The target is a TfoX C-terminal domain-containing protein from Pseudomonadota.

Target sequence: MAALSSLMGLGQKSQAMLAEIGIVDTERFLASDPFELYRAMAEAGVPVSLNLLYAMIGAQEQCHWQQVKRERRLDILMRLEDMGIAVK

Starting nanobody, numbered sequentially along the chain: EVQLVESGGRLVRTGGSLRLSCAASGFIVSDSDNGWFRQAPGKEREVVAAISGGDDTTTHASFVKGRFTISRDNAKNTVYLQMNSLKPEDTAVYYCAAVIDLYDIPGYYKLYWGQGTQVTVSS

The predicted pose of the binder on its target:
């Protein structure tokens, strides 16, 4: 079981936010849908941001969060809209 | 008022080409992230191509693999999708979309959609 710190793009702040919803290891994180993790954090009162969502997707896809934002922003925002998640 | 109006969708045969246009009003396209999405009957809407505000970086879905090209004409405030080597599986309603950041409220944005234009590719 590897720690979240072994993943590209997940800094200490992101790791702490994931820990608030019980996600502390790579296996659990990689098995999770990052959009559902984002929703769970928001429902738990974690101060989520779009950059966090980009970072989670990037960690799963081995891609820097800035590249995720640059290339996938429209797709990601469409998915959030379809899920009914308010985005700040 | 922000509006996106798609045009150019029609019936074409396999192997044909088509250019879609998305005329934007109420904002400057070069300041926004723009994209084309499509939705075939019974399928979820999916991104086809996107172009970043400011630096014109483009991305394209792997299923269009060098066949489609997104571009932007800032003088006409219009986004295009050039579609080549069309296949029946490209048949869908094509939507233009834009993300406009709200400069007054950091981190806020609005996502706008056009009404869609039908592309039909016959065998």
């Amino acid at each position: 079981m590897a720690a979240l710190s072994s993943l590209m793009g997940l800094g200490q702040k992101s790791q702490a936010m994931l820990a608030e919803i019980g996600i502390v290891d790579t296996e659990r994180f990689l098995a999770s849908d990052p959009f559902e993790l984002y929703r769970a954090m928001a429902e738990a009162g974690v101060p989520v941001s779009l950059n966090l969502l980009y970072a989670m997707i990037g960690a799963q896809e081995q891609c820097h969060w800035q590249q995720v934002k640059r290339e996938r922003r429209l797709d990601i925002l469409m998915r959030l809209e379809d899920m009914g998640i308010a985005v700040k | 008022e922000v509006q996106l109006v798609e045009s150019g969708g029609r019936l074409v045969r396999t192997g044909g080409s088509l250019r879609l246009s998305c005329a934007a009003s109420g904002f400057i396209v070069s300041d926004s992230d723009n994209g084309w999405f499509r939705q075939a009957p019974g399928k979820e809407r999916e991104v086809v191509a996107a172009i970043s505000g400011g630096d014109d970086t483009t991305t394209h879905a792997s299923f269009v693999k060098g066949r489609f090209t997104i571009s932007r004409d800032n003088a006409k405030n219009t986004v295009y999708l050039q579609m080549n080597s069309l296949k029946p599986e490209d048949t869908a309603v094509y939507y233009c979309a834009a993300v406009i950041d709200l400069y007054d409220i950091p981190g806020y944005y609005k996502l706008y959609w056009g009404q869609g234009t039908q592309v039909t590719v016959s065998s």

Nothing here is measured in a lab: structures and outcomes alike are computed predictions.

Should we expect the binder mutations D33G, D55Y and L111P to boost binding?

Result: No, expect a decline. Binder loops CDR1 and CDR2 each lose a negative charge, and proline removes a backbone hydrogen-bond donor in CDR3. Neither this design nor the starting one has a reliable position on the target, so contacts cannot explain the decline.

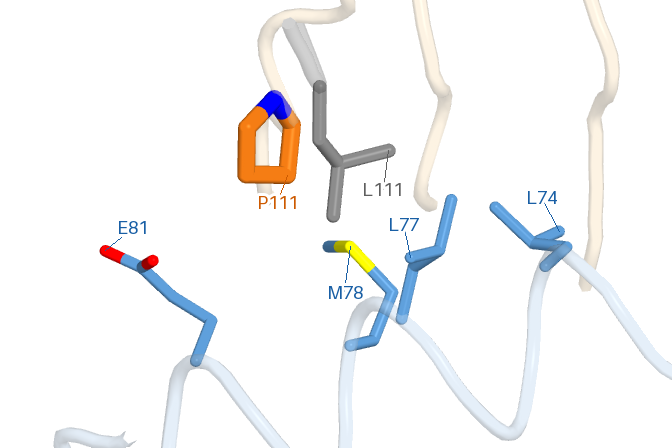
Binder mutation L111P is shown with target L74, L77, M78 and E81, with the old side chain gray, the new one orange and the target's residues blue. Here and below, any dashes link polar atoms that lie close in one sampled model; the discussion ignores those that don't recur across predictions.

Do T59G, D101S and Y109P make the starting binder stickier to the target?

Result: No, it is predicted to be less sticky. Glycine tends to loosen CDR2, while CDR3 loses a charge and trades an aromatic ring for rigid proline. Where this design sits remains uncertain.

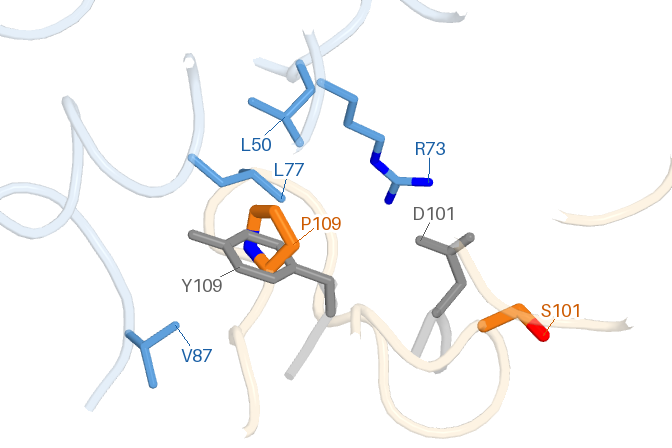
Y109P and D101S appear with target L50, R73, L77 and V87, the old binder overlaid on the new pose.

Do G35W, T59I and A98D compromise recognition of the target?

Result: Yes, predicted recognition falls below that of the starting design. CDR1 gains a bulky ring, CDR2 loses a hydroxyl and CDR3 gains a charge. Crowding at the formerly small residues 35 and 98 is possible, but there is no dependable complex to confirm it.

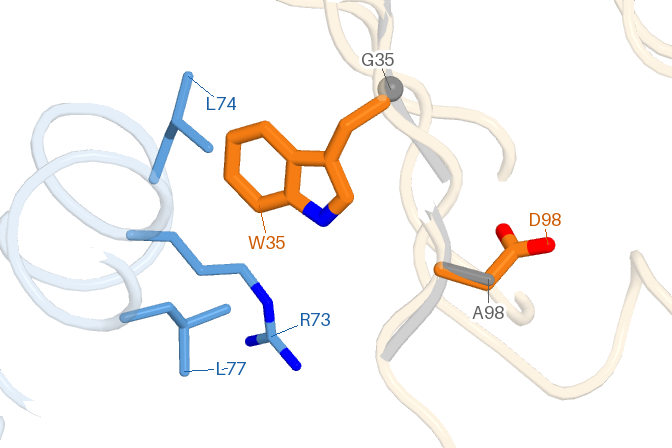
G35W and A98D appear with target R73, L74 and L77, the old binder overlaid on the new pose.

Does the starting binder bind better with D55E, T59R, V99M and Y109W?

Result: No, modelled binding is worse. All four side chains grow, two in CDR2 and two in CDR3, and arginine adds a positive charge. The extra reach yields no well-defined interface.

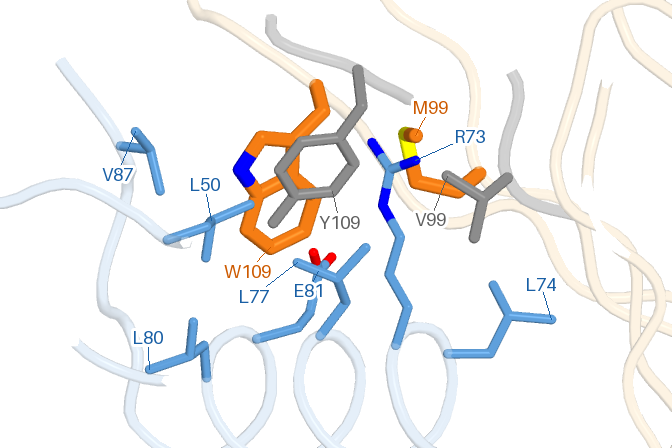
Y109W and V99M are shown with target residues including L74, L77 and V87.

Should we expect a boost in binding from D33Y, S52Y and Y109F?

Result: No, a decline from the starting design is likely. CDR1 and CDR2 each gain a tyrosine, and position 109 in CDR3 keeps its ring but loses its hydroxyl. Aromatic residues are common in antibody interfaces, yet this design finds no convincing fit.

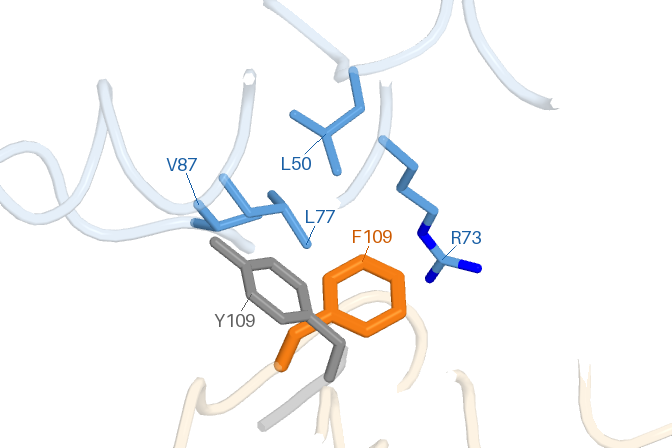
Y109F is shown with target L50, R73, L77 and V87.

Do G35D, S52Y, Y108A and L111I make the starting binder stickier?

Result: No, it is expected to be less sticky. The mutations add an acid to CDR1 and a ring to CDR2, while CDR3 loses a ring and has one side chain branched differently. The complex is too uncertain to show which change matters.

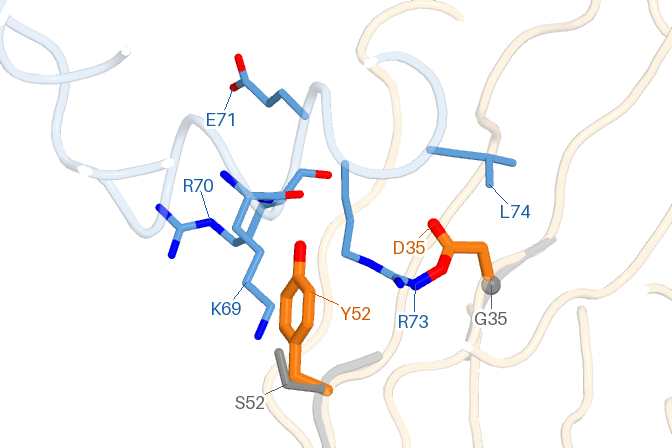
S52Y and G35D appear with target residues including R70, E71 and L74, the old binder overlaid on the new pose.

Is recognition compromised by G35A, D55Y, A97G and D101G?

Result: Yes, it is predicted to be poorer than at the start. CDR1 gains a methyl group and CDR2 swaps an acid for a ring. Two new glycines may make CDR3 floppier, though no trustworthy contacts support an explanation.

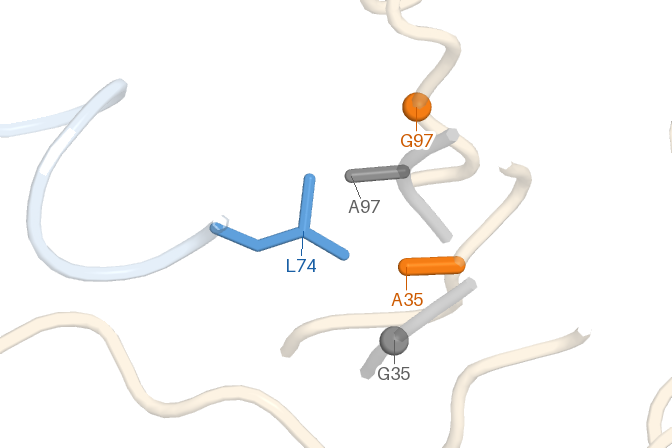
G35A and A97G are shown with target L74.

Does the starting design bind better with G35V, A98Q, Y108W and Y109K?

Result: No, computed binding is worse. Small residues in CDR1 and CDR3 grow, and neighboring CDR3 tyrosines become a larger aromatic and a flexible, positively charged residue. The binder's placement is again unresolved.

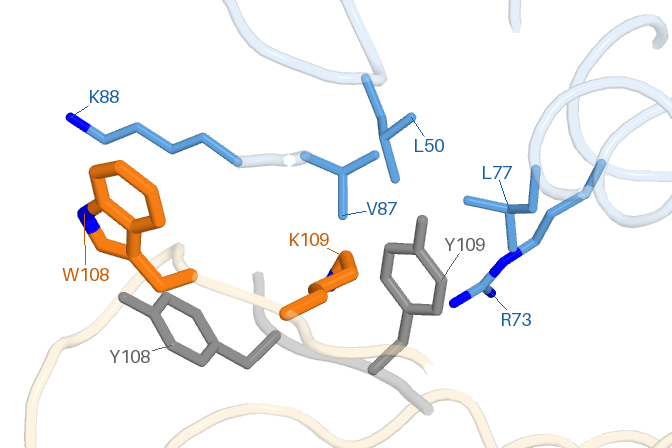
Y109K and Y108W are shown with target residues including L77, V87 and K88.

Should we expect D33Y, Y109L and L111I to strengthen binding?

Result: No, expect weaker binding than at the start. CDR1 exchanges an acid for tyrosine, and CDR3 presents branched hydrocarbon side chains at both 109 and 111. This more hydrophobic combination gives no clear interface to interpret.

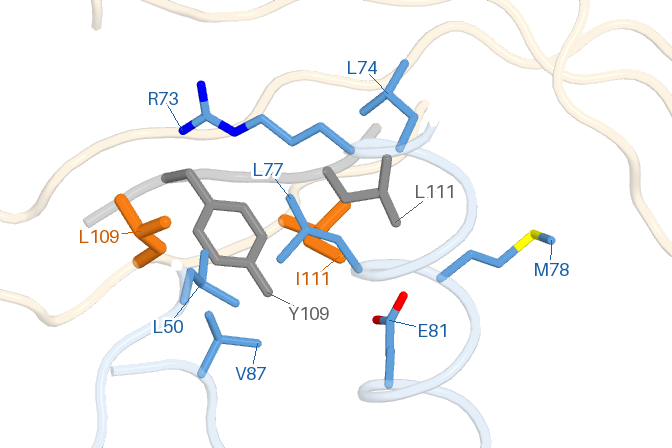
Y109L and L111I are shown with target residues including L77, M78 and V87.

Do N34F, G35K and G107M make the binder stickier?

Result: No, it is modelled as less sticky. CDR1 gains a ring and a positive charge, and methionine replaces a flexible CDR3 glycine. Without a credible docking position, the cause stays open. The starting nanobody remains the best design so far.

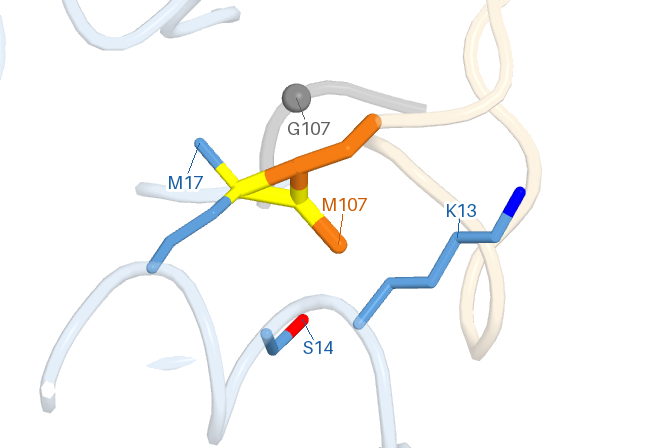
G107M appears with target K13, S14 and M17, the old binder overlaid on the new pose.

Do Y109I and K110R compromise recognition of the target?

Result: No, predicted recognition improves greatly. With these two CDR3 mutations, the binder takes up a definite position. Its I109 nestles against target L77 and V87 and forms a backbone-to-backbone hydrogen bond with V87, while binder R110 makes no lasting contact.

Isoleucine branches close to the backbone and favors an extended chain, which plausibly suits both the hydrophobic patch and the backbone pairing. The contacts point toward I109, but neither mutation is tested alone. Both carry forward in the best design so far.

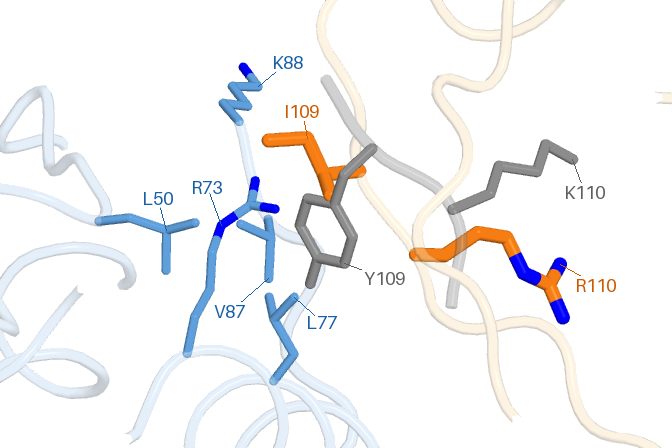
Y109I and K110R are shown with target residues including L77, V87 and K88.

Does this design bind better with I109W and L111W?

Result: No, predicted binding is far worse. Before the change, I109 in CDR3 rests on target L77 and V87 and pairs with the V87 backbone, while binder L111 lies against target L77 and M78. With two tryptophans, the binder no longer docks reliably. The rings are probably too bulky for this patch despite being hydrophobic, although either could be responsible. Both mutations are dropped.

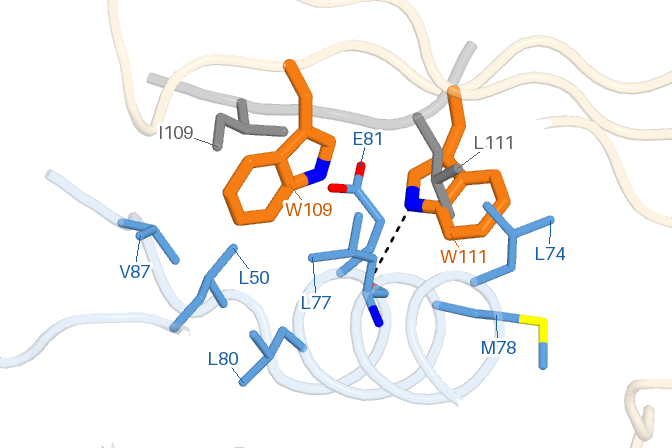
I109W and L111W are shown with target residues including L77, M78 and V87.

Should we expect T57D, L102V, Y103R and I105R to boost binding over the best design so far?

Result: Yes, a boost is predicted. In CDR2, T57 has no consistent partner, whereas D57 forms a salt bridge with target R70. Nearby, binder T59 now leans on R70 too, while framework V47 loses its contact with target D75. In CDR3, positions 102 and 103 make no sustained contact before or after, and R105 only grazes target A86, where I105 has no steady contact.

The new charge pair is a plausible source of the gain, but its effect is not isolated. All four mutations carry forward.

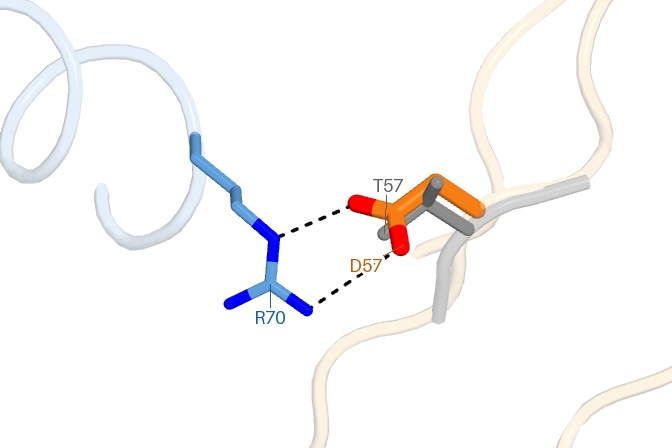
T57D is shown with target R70.

Do N34Q, I109L and R110K make this binder stickier?

Result: No, it is predicted to be less sticky. In CDR3, L109 keeps the backbone hydrogen bond to target V87 but loses isoleucine's packing against target L77 and V87. Both before and after, CDR1 position 34 just brushes target L74, as CDR3 position 110 does target E81. Binder D57 gains packing against target R70.

Leucine and isoleucine are the same size, so the lost packing suggests that shape matters at 109, though the other mutations may contribute. None is kept.

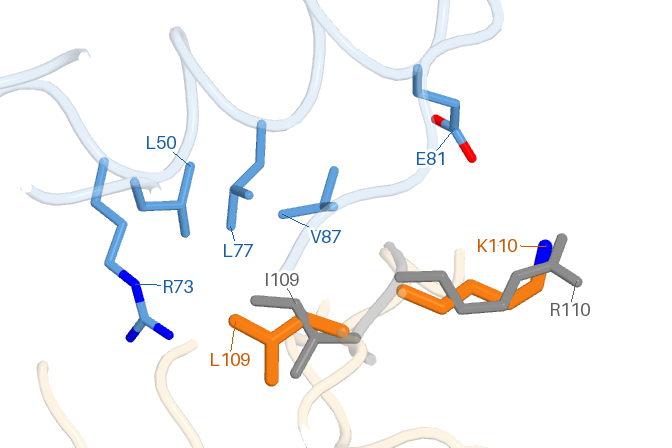
I109L and R110K are shown with target residues including L77, E81 and V87.

Does the best design so far lose recognition with D56G, I100L and D101P?

Result: No, modelled recognition improves. Position 56 in CDR2 and positions 100 and 101 in CDR3 have no persistent target contact in either design, so contacts do not explain the gain. Glycine and proline may help the loops adopt suitable shapes, or removing two negative charges may matter. All three mutations carry forward.

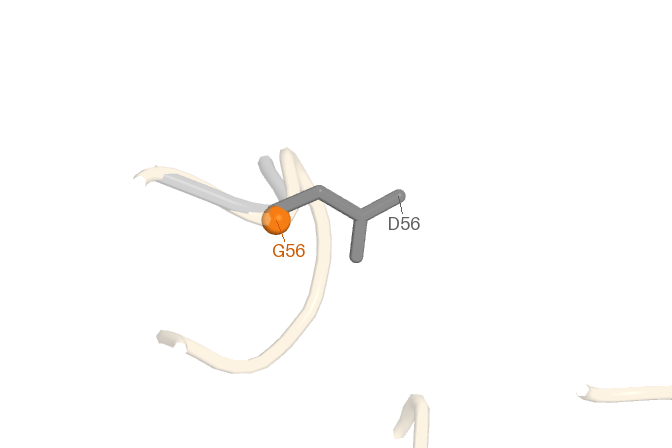
D56G is shown with no target residue near enough to draw.

Does this design bind better with N34S, G35R, T58F and Y108R?

Result: No, computed binding is much worse. Beforehand, N34 and G35 in CDR1 lightly touch target L74, T58 in CDR2 makes a backbone hydrogen bond to target R70, and Y108 in CDR3 lies across target A86, V87 and K88. Afterward, the binder has no dependable placement. Arginine may fit poorly beside hydrophobic L74 or fail to replace tyrosine's flat packing surface, but the four effects cannot be separated. None of these mutations is kept.

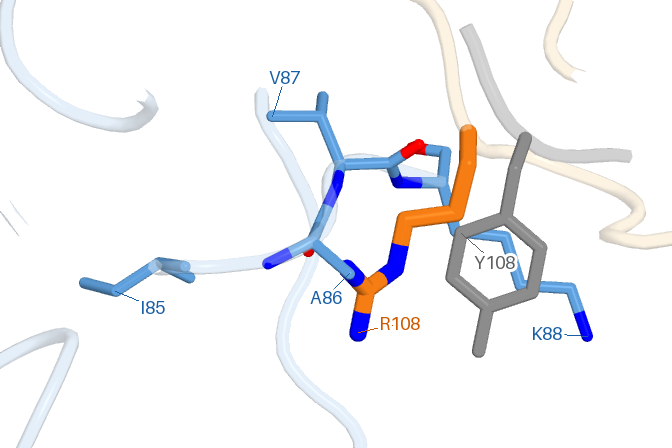
Y108R appears with target I85, A86, V87 and K88, the variant overlaid on the earlier design's pose.

The best design overall carries D56G, T57D, I100L, D101P, L102V, Y103R, I105R, Y109I and K110R. It is predicted to bind far better than the starting nanobody, with moderate confidence in the modelled interface.

Final sequence: EVQLVESGGRLVRTGGSLRLSCAASGFIVSDSDNGWFRQAPGKEREVVAAISGGDGDTTHASFVKGRFTISRDNAKNTVYLQMNSLKPEDTAVYYCAAVLPVRDRPGYIRLYWGQGTQVTVSS

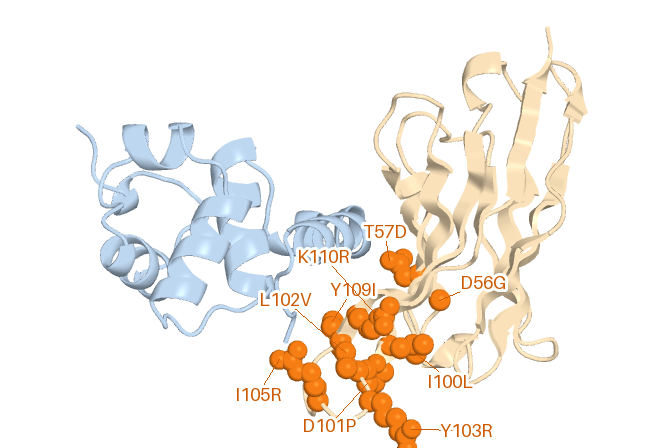
The whole final complex shows the target in pale blue, the binder in pale orange and the side chains that differ from the start as orange spheres.

For this target, the predictions favor covering its helical residues L74, L77 and M78 with hydrophobic side chains. Binder F37 and A50 meet L74, binder V99, I109 and L111 meet L77, and L111 joins framework F37, R45 and W113 against M78. Along the target's terminal loop, they favor tyrosine at binder position 108 and isoleucine at 109, its backbone paired with target V87.

Around that core, the predictions favor acids facing the target's arginines: binder D33 with R73, and binder D57 with R70. Binder T59 rests against target R70 and E71, while binder T58 and L111 make backbone hydrogen bonds to target R70 and E81, respectively.

Because the mutations come in groups, the cautions are inferences. The predictions favor keeping glycine at binder position 35, since every design that replaces it fares worse, and avoiding the loss of tyrosine at 108, leucine in place of isoleucine at 109, and paired tryptophans at 109 and 111.